The target is a bacterial phage gp6-like head-tail connector protein, and the binder is an antibody Fv. The site is a largely helical surface with adjoining loops.

Target sequence: MNGKPVSTEEFKKFLNLEGIDLDEDALELTLDAAISYCNKRNETEYTKDNCPKEVRLAILGLATHYFENRTGDASQSQTVVLKGVDRLLDIAREKISL

Starting design: VH: QVQLVQSGAEVKKPGASVKVSCKAFGYTRTWVFTHWVRQAPGQGLEWVGWILLKLGVTKYAQKFQGRVTMTRDTSISTAYMELSRLRSDDTAVYYCARPPLFLLGNNEEVWGQGTMVTVSS VL: DIQMTQSPSSVSASVGDRVTIACRASQDIFFKLNWYQQRPGKAPQLLIYAATYLESGVPSRFSGSGSGTDFTLTINSLQPEDFATYYCQQNYDHPFTFGGGTKLEIK

Modelled complex:
């Protein structure tokens, strides 16, 4: 996925877990799910070249939530996380609409 | 909602060790970092390291490597920091903090009240 | 280690003033910068994360700006409760270093 707005390596760096042995397939799956949500929510195919920092943060935050929850660990509700994600995505849409 | 409560103040002699605890109350989860940050009297903040409660993985600032050990007991939602071979310049308030893994939605970073560690002859 | 340089080291200001605090990183840290407030005798409290985003419950008179190496915290219409020391911290690379702090004193 050479055109992804956020790479798996960027995701690991964001988590501050560079060099830690993690489930790489789970990282990629959760990252891709977060990208898909943000693309659909803003009706935009985000790529490495066109992704605003707000969308990058939204992707990273949502991917983190997905990754944390896949193991059955107790965490924040999805509703709370999506409120923050959607706020970031709305900021990106407002900049385009100018 | 979440509170971090630290163990009480300690007075130690040079060469001794100290172990500070940080217990989480309220909603607790194990996919969290617990950071340790210290502050010498009248000085700024200094990052000591973190432990990820879920995995027990640690990172330490290089200046503490070999003297600091961070552990946890997830069954009681508690993280520990042990500092050995204490020196007078280790005198500081030691804080634990639990930032969210990422700050979305209810982004509550929580700090303990601090534990004063005094190292004197 | 990434060095974080804060300026000024102290500021005297009056209620209602606008105050700006600068933080410079010794290398590119992108947006991975936090601002903390520490009131006398209290633990630090997060104000701003990812350089520009307010933590929940933080008054809107606080704002953050910058990216890369140069960052700014601004307090518009200073209030008595803003009398504190302010720290920047990078969380881009270990160790997660703090700036030296800026003590805000109210005249």
């Amino acid at each position: 996925m050479n055109g992804k707005p956020v790479s798996t390596e960027e995701f690991k760096k964001f988590l501050n877990l560079e060099g830690i042995d993690l489930d790489e397939d789970a990282l990629e799956l959760t990252l891709d799910a977060a990208i898909s949500y943000c693309n659909k929510r803003n009706e935009t195919e985000y790529t490495k070249d066109n992704c605003p920092k707000e969308v990058r943060l939204a992707i990273l935050g949502l991917a983190t939530h997905y990754f944390e929850n896949r193991t059955g660990d107790a965490s924040q509700s999805q509703t709370v996380v999506l409120k923050g994600v959607d706020r970031l995505l709305d900021i990106a849409r407002e900049k385009i609409s100018l | 909602q979440v509170q971090l409560v630290q163990s009480g103040a300690e007075v130690k002699k040079p060469g001794a060790s100290v172990k500070v605890s940080c217990k989480a109350f309220g909603y607790t989860r194990t996919w969290v970092f617990t950071h340790w940050v210290r502050q010498a009297p009248g000085q700024g903040l200094e990052w000591v390291g973190w432990i990820l409660l879920k995995l027990g993985v640690t990172k330490y600032a290089q200046k503490f490597q070999g003297r600091v050990t961070m552990t946890r007991d997830t069954s009681i939602s508690t993280a520990y920091m042990e500092l050995s071979r204490l020196r007078s310049d280790d005198t500081a308030v030691y804080y634990c903090a639990r930032p969210p893994l990422f700050l979305l939605g209810n982004n509550e970073e929580v700090w303990g009240q601090g534990t004063m560690v005094t190292v004197s002859s | 280690d990434i060095q974080m340089t804060q300026s000024p080291s102290s500021v005297s200001a009056s209620v209602g003033d606008r105050v700006t605090i600068a933080c410079r990183a010794s290398q590119d840290i992108f947006f991975k910068l936090n601002w903390y407030q520490q009131r006398p005798g209290k633990a630090p409290q997060l104000l701003i994360y990812a350089a520009t985003y307010l933590e929940s419950g933080v008054p809107s008179r606080f704002s953050g700006s910058g990216s890369g190496t140069d960052f700014t915290l601004t307090i518009n219409s200073l209030q008595p409760e803003d009398f504190a020391t302010y720290y920047c911290q990078q969380n881009y690379d270990h160790p997660f270093t703090f700036g030296g702090g800026t003590k805000l004193e109210i005249k």

The helical part of the site includes target Lys13, Phe14, and residues from Lys53 to Thr71 and from Val80 to Leu88, while loops contribute Asn16, Leu17, Asp73 and Gln76, among others. Numbering runs sequentially along each chain, with no antibody numbering scheme. All structures and effects described here come from computation, and none is measured in an experiment.

## Heavy-chain Y27N

What happens when Y27N replaces an aromatic ring in CDR-H1 with a small amide?

Prediction: Computed binding is essentially unchanged, and the starting design is retained. The tyrosine's hydrogen bond to the backbone of target Ala74 disappears, and asparagine only grazes Ser75. A new backbone hydrogen bond from light-chain Ala50 to target Lys53 may offset the loss.

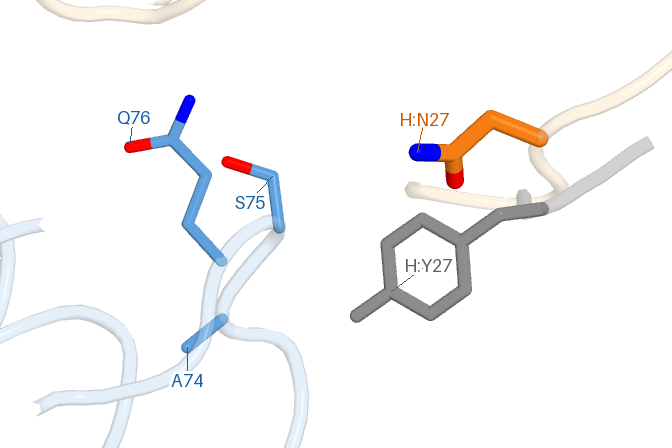
Heavy-chain Y27N, with the old side chain in gray, the new one in orange, and target Ala74, Ser75 and Gln76 in blue. Each close-up shows one of several predicted models, with close polar atoms joined by dashes; the discussion ignores those that don't recur across predictions.

## Heavy-chain F33L

F33L keeps this CDR-H1 position hydrophobic but removes its ring. How does the mutant fare?

Prediction: It underperforms the starting design in silico. Phenylalanine rests against target Leu17, whereas leucine merely brushes the stretch from Leu15 to Leu17. Heavy-chain Thr30 also loses its backbone hydrogen bond to target Asp73. Hydrophobicity alone seems insufficient without the ring's reach.

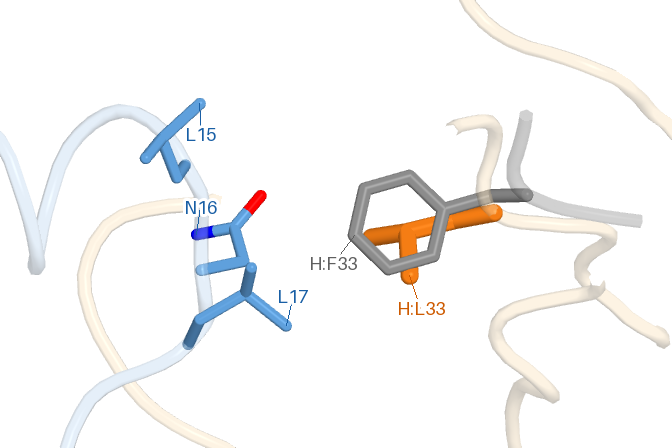
Heavy-chain F33L beside target Leu15, Asn16 and Leu17.

## Heavy-chain W31Y

What does W31Y do by trading one aromatic side chain for another in CDR-H1?

Prediction: The change is computed to be unfavorable. Tyrosine still lies against target Phe67 and Asp73, but the backbone hydrogen bond to Asp73 is gone, and heavy-chain Phe102 leaves target Gly61. The different ring may alter how the surrounding loops sit.

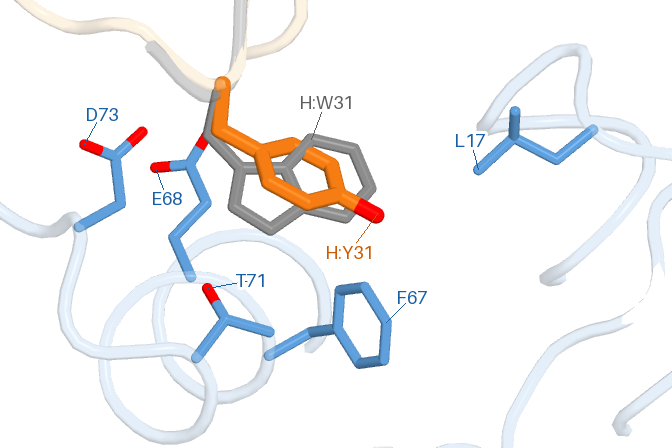
Heavy-chain W31Y with target Phe67, Glu68 and Asp73.

## Light-chain K32F

K32F exchanges a flexible, charged side chain in CDR-L1 for a nonpolar ring. Which way does the result go?

Prediction: Modelled binding is reduced. Lysine donates a hydrogen bond to the backbone of target Phe14, which a phenyl ring cannot do. The pose shifts, and the ring meets target Leu88. The heavy chain gains contacts with target Asn16 and Glu68 but loses backbone bonds to Asp73 and packing against Leu17, apparently a poor exchange.

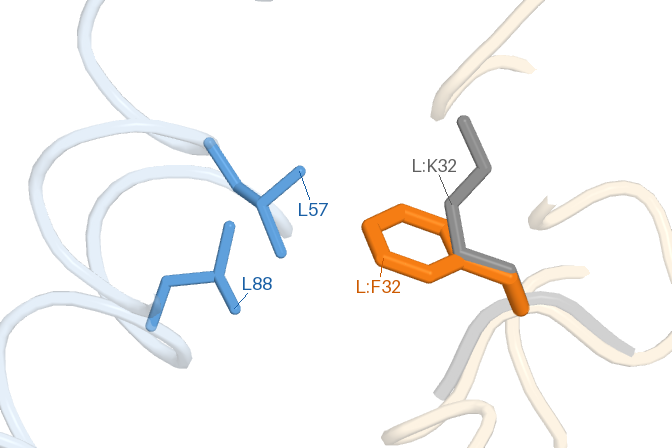
Light-chain K32F near target Leu57 and Leu88, with the old binder laid onto the new pose.

## Light-chain F31Y

What follows when F31Y adds a hydroxyl to a ring in CDR-L1?

Prediction: This mutant outperforms the starting design in silico and becomes the best design so far. Tyrosine keeps the contact with target Leu57 and also reaches Lys53. Next door, light-chain Phe30 settles against target Lys53, Arg56 and Leu57. Lysine and arginine have long hydrocarbon stems that suit aromatic rings, so the benefit plausibly comes from both rings engaging this helix.

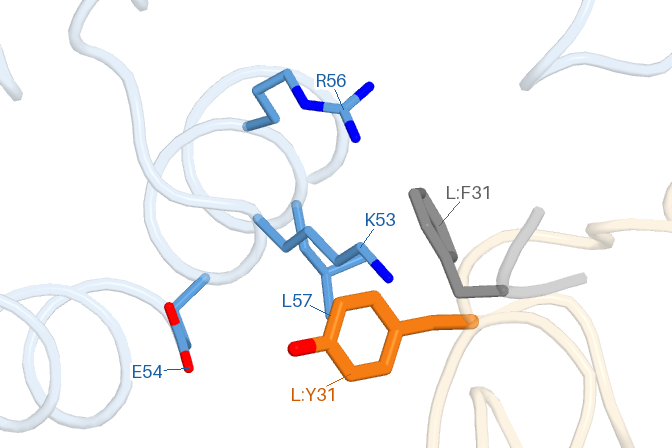
Light-chain F31Y alongside target Lys53, Glu54, Arg56 and Leu57.

## Light-chain N91T

With F31Y carried forward, how does N91T, a branched polar side chain in CDR-L3, compare?

Prediction: Computed binding is sharply reduced. Asparagine makes a backbone hydrogen bond to target Asn16, which threonine hardly reaches. Light-chain Phe30 also loses its hold on target Lys53, Arg56 and Leu57, although heavy-chain Phe33 and light-chain Tyr53 gain contacts. Branching close to the backbone may disturb the neighboring loops.

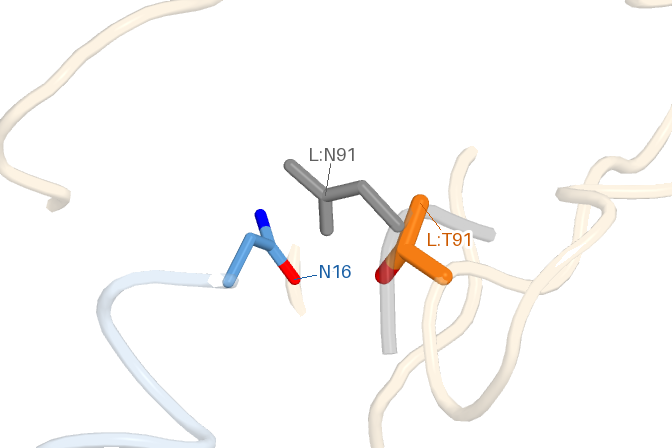
Light-chain N91T next to target Asn16.

## Light-chain Y53F

Y53F takes a hydroxyl off a ring in CDR-L2. What is the effect?

Prediction: The change is computed to be favorable and joins F31Y in the best design so far. Phenylalanine preserves the contacts with target Arg87 and Leu88 and adds Gly84. Glycine leaves a shallow hollow on a helix, which a ring without a polar tip can probably approach more closely.

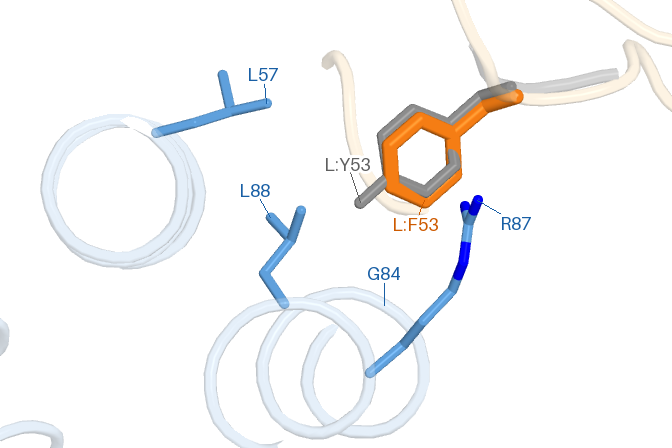
Light-chain Y53F with target Leu57, Gly84, Arg87 and Leu88.

## Heavy-chain F102G

How does the design respond when F102G removes a CDR-H3 side chain?

Prediction: The mutant underperforms the best design so far in silico. Phenylalanine leans on target Thr64, while glycine makes no lasting contact, and heavy-chain Arg29 loses its packing against target Ser75. Both the missing nonpolar surface and a more flexible loop could contribute.

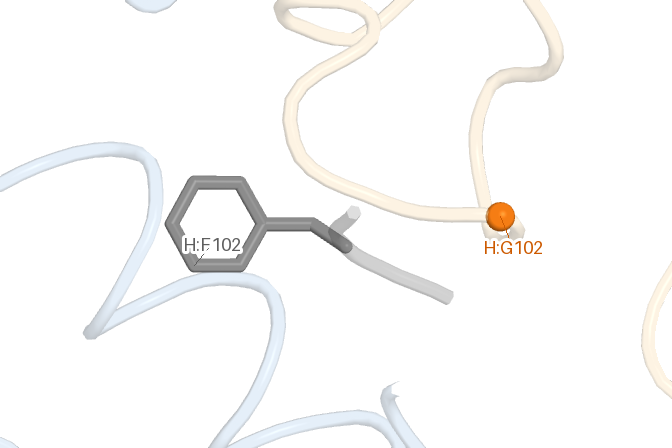
Heavy-chain F102G, with the old binder laid onto the new pose and no target residue near enough to draw.

## Light-chain N91D

N91D keeps the shape of this CDR-L3 residue and adds a negative charge. Does that matter?

Prediction: Expected binding stays about level, and asparagine remains. Aspartate makes the same backbone hydrogen bond to target Asn16. Taken with the threonine mutant, this suggests that shape matters more here than charge.

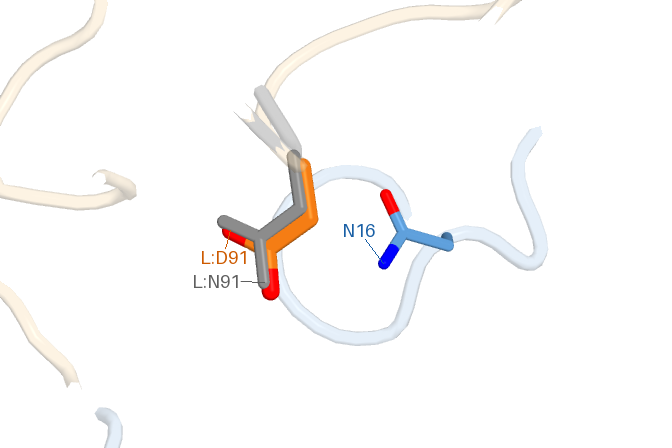
Light-chain N91D beside target Asn16.

## Light-chain Y31I

What comes of Y31I, which puts a branched aliphatic side chain in CDR-L1?

Prediction: The change is computed to be strongly unfavorable. Isoleucine retains target Leu57 but gives up Lys53, and light-chain Phe30 comes away from target Lys53, Arg56 and Leu57. A new contact between light-chain Phe53 and target Leu57 does not make up for it. Of the residues tried here, only tyrosine appears to support the adjacent ring.

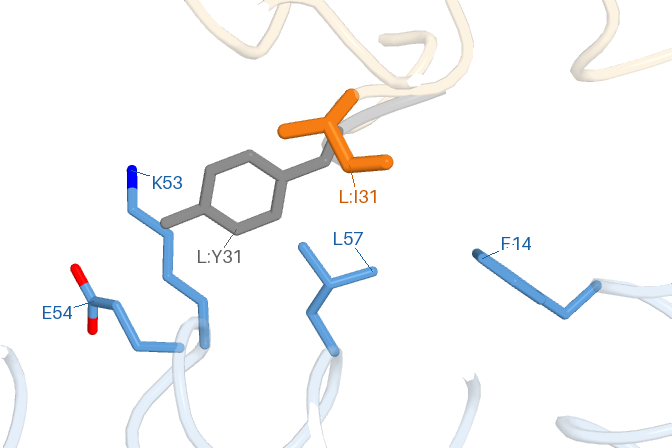
Light-chain Y31I near target Phe14, Lys53, Glu54 and Leu57.

## Heavy-chain R29S

R29S swaps a long, positive side chain in CDR-H1 for a short, neutral one. How does it rank?

Prediction: It underperforms by a wide margin in silico. Arginine forms a salt bridge with target Glu68, hydrogen-bonds to Ser75 and lies along Asp73 and Ser75. Serine keeps only the Asp73 contact. Heavy-chain Thr30 and Trp31 also lose their backbone bonds to target Asp73, so the cost may reflect a loosening of the whole loop.

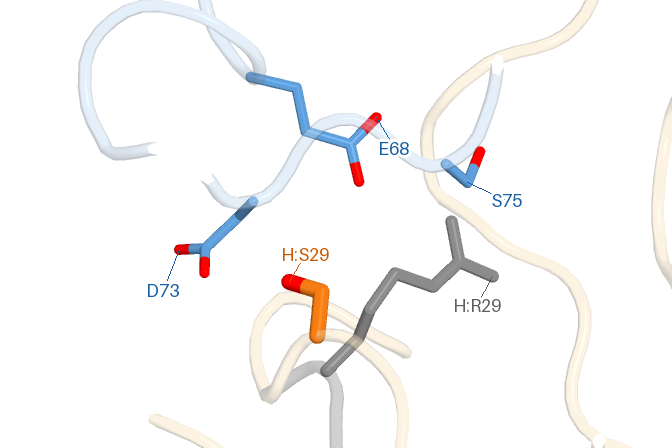
Heavy-chain R29S with target Glu68, Asp73 and Ser75.

## Light-chain D93E

What if D93E lengthens an acidic side chain in CDR-L3 by one carbon?

Prediction: The change is computed to be roughly neutral and is not kept. Either acid forms a salt bridge with target Lys13, whose flexibility probably absorbs the difference. An added contact between light-chain His94 and target Asn16 brings no clear benefit.

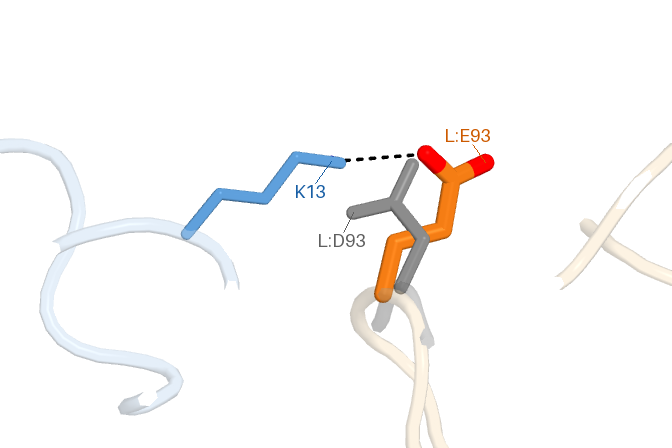
Light-chain D93E next to target Lys13.

## Heavy-chain W50M

W50M replaces a bulky ring system in CDR-H2 with a flexible chain. What is the result?

Prediction: Modelled binding is about the same, so tryptophan stays. Both residues only skim target Asn16. Heavy-chain Phe33 gains contact with that asparagine, while light-chain Asn91 loses its backbone bond to it and heavy-chain Arg29 loses packing against target Ser75. That backbone bond alone therefore seems unlikely to explain the N91T result.

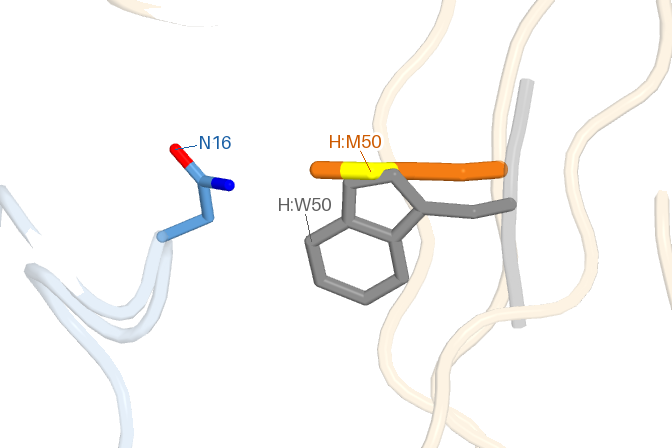
Heavy-chain W50M near target Asn16.

## Heavy-chain F33N

How does a small polar residue, introduced by F33N, perform in CDR-H1?

Prediction: Expected binding is reduced. The contact with target Leu17 vanishes, and asparagine finds no stable partner. Heavy-chain Thr30 loses its backbone bond to target Asp73, and heavy-chain Trp31 parts from target Phe67 and Thr71, though light-chain Lys32 gains a hydrogen bond to target Asn16. As with leucine, removing the ring seems to unsettle CDR-H1.

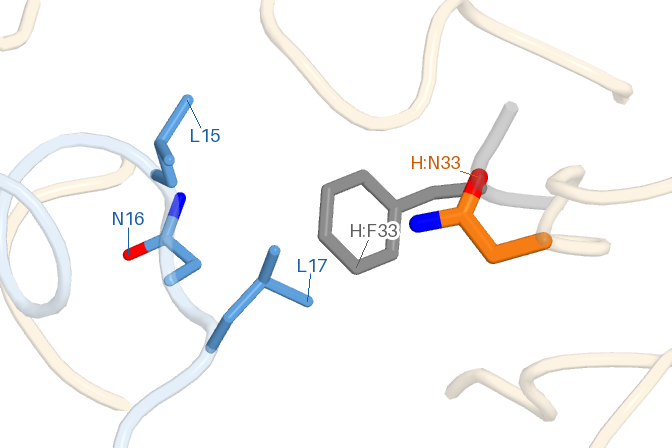
Heavy-chain F33N alongside target Leu15, Asn16 and Leu17.

## Heavy-chain P99K

P99K puts lysine in place of proline at the base of CDR-H3. What happens?

Prediction: Computed binding is improved, and the change is carried into the best design so far. Neither residue makes a persistent contact with the target. Elsewhere, light-chain His94 gains target Asn16 and heavy-chain Trp31 loses target Thr71. These contacts do not explain the gain, though releasing proline's backbone constraint might help the loop settle.

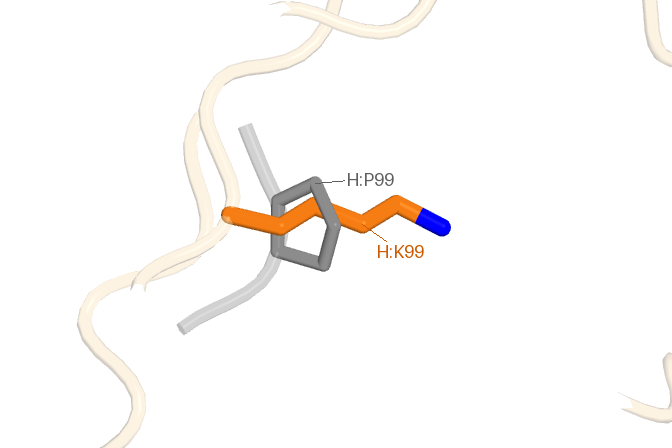
Heavy-chain P99K, with no target residue close enough to be drawn.

## Light-chain F30D

What does F30D do by placing a short acid where CDR-L1 has a ring?

Prediction: The mutant greatly underperforms in silico. Phenylalanine nestles among target Phe14, Lys53, Arg56, Leu57 and Leu60, and aspartate holds none of them. Contacts also rearrange around light-chain Phe53 and target Gln76. Despite its positive charges, this patch appears to favor nonpolar bulk over a short acidic partner.

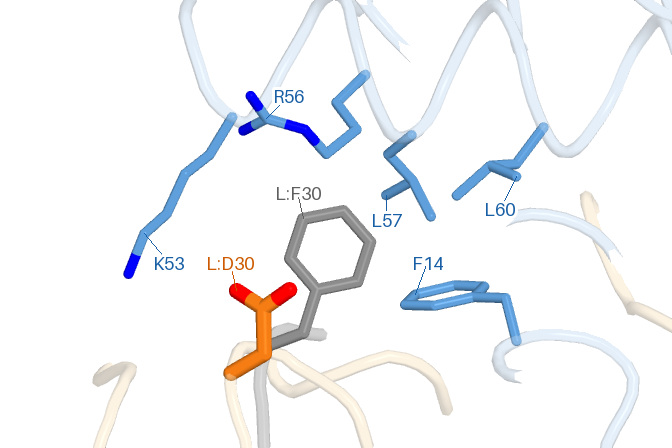
Light-chain F30D with target Phe14, Lys53, Arg56, Leu57 and Leu60.

## Heavy-chain W31M

W31M brings a flexible, nonpolar side chain to CDR-H1. Where does this mutant land?

Prediction: It roughly ties the best design so far in silico and is not adopted. Tryptophan now sits against target Leu22, Phe67 and Glu68, whereas methionine just grazes Asp73. Heavy-chain Leu101 picks up target Glu68, perhaps compensating. The backbone bond lost with W31Y is already absent here, which may explain the different outcomes.

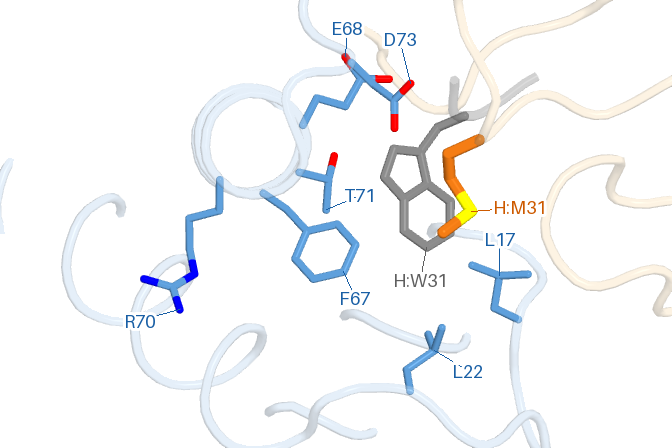
Heavy-chain W31M near target Leu22, Phe67, Glu68 and Asp73.

## Heavy-chain R29L

What is the effect of R29L, which turns a charged CDR-H1 position hydrophobic?

Prediction: Modelled binding is effectively unchanged, and arginine is retained. Leucine gives up the salt bridge with target Glu68 and rests against Ser75 instead, so the charge seems dispensable in this design. Leucine may supply bulk that serine lacks, but R29S precedes P99K, so the comparison is imperfect.

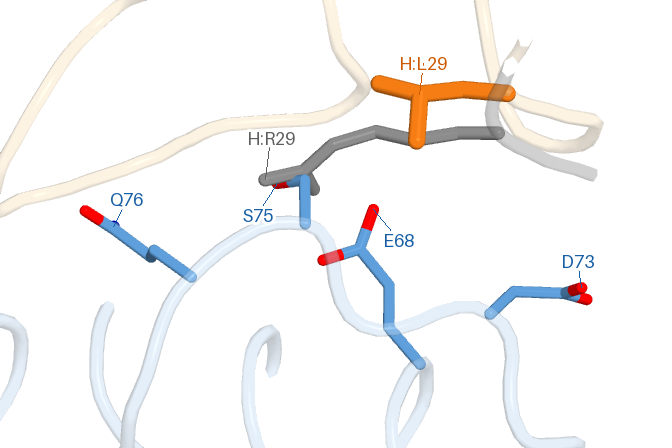
Heavy-chain R29L beside target Glu68, Asp73, Ser75 and Gln76.

## The best design overall

The top-ranked design combines light-chain F31Y and Y53F with heavy-chain P99K. It far outperforms the starting design in silico, and its interface is predicted with confidence.

Final design: VH: QVQLVQSGAEVKKPGASVKVSCKAFGYTRTWVFTHWVRQAPGQGLEWVGWILLKLGVTKYAQKFQGRVTMTRDTSISTAYMELSRLRSDDTAVYYCARKPLFLLGNNEEVWGQGTMVTVSS VL: DIQMTQSPSSVSASVGDRVTIACRASQDIFYKLNWYQQRPGKAPQLLIYAATFLESGVPSRFSGSGSGTDFTLTINSLQPEDFATYYCQQNYDHPFTFGGGTKLEIK

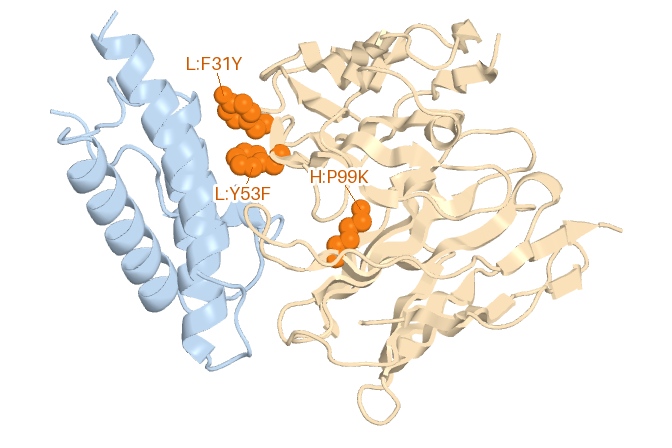
The whole final complex, with the target in pale blue, the binder in pale orange, and the side chains that differ from the start as orange spheres.

## What does this target want from a binder?

The predictions favor aromatic rings against the target's helices. Light-chain Phe30 and Tyr31 cover the patch around target Lys53 and Leu57, and light-chain Phe53 lies over target Gly84, Arg87 and Leu88. The preference for a hydroxyl is local: present at light-chain position 31, absent at 53. Rings are also favored at heavy-chain Phe33, against target Leu17, and heavy-chain Phe102, against target Thr64 and His65.

Among polar contacts, the models favor light-chain Lys32 bonding to the backbone of target Phe14, and an asparagine-like shape at light-chain position 91 beside target Asn16. Either acid serves at light-chain position 93, opposite target Lys13. Heavy-chain position 29 accepts arginine or leucine, and heavy-chain position 31 tryptophan or methionine, at least with P99K present. That lysine is preferred to proline without any lasting target contact.

The predictions argue most strongly against an acid at light-chain position 30, isoleucine at 31 and threonine at 91, and against serine at heavy-chain position 29. Each also costs other binder residues their contacts, so a side chain is best judged by what it helps its neighbors do as well as by what it touches.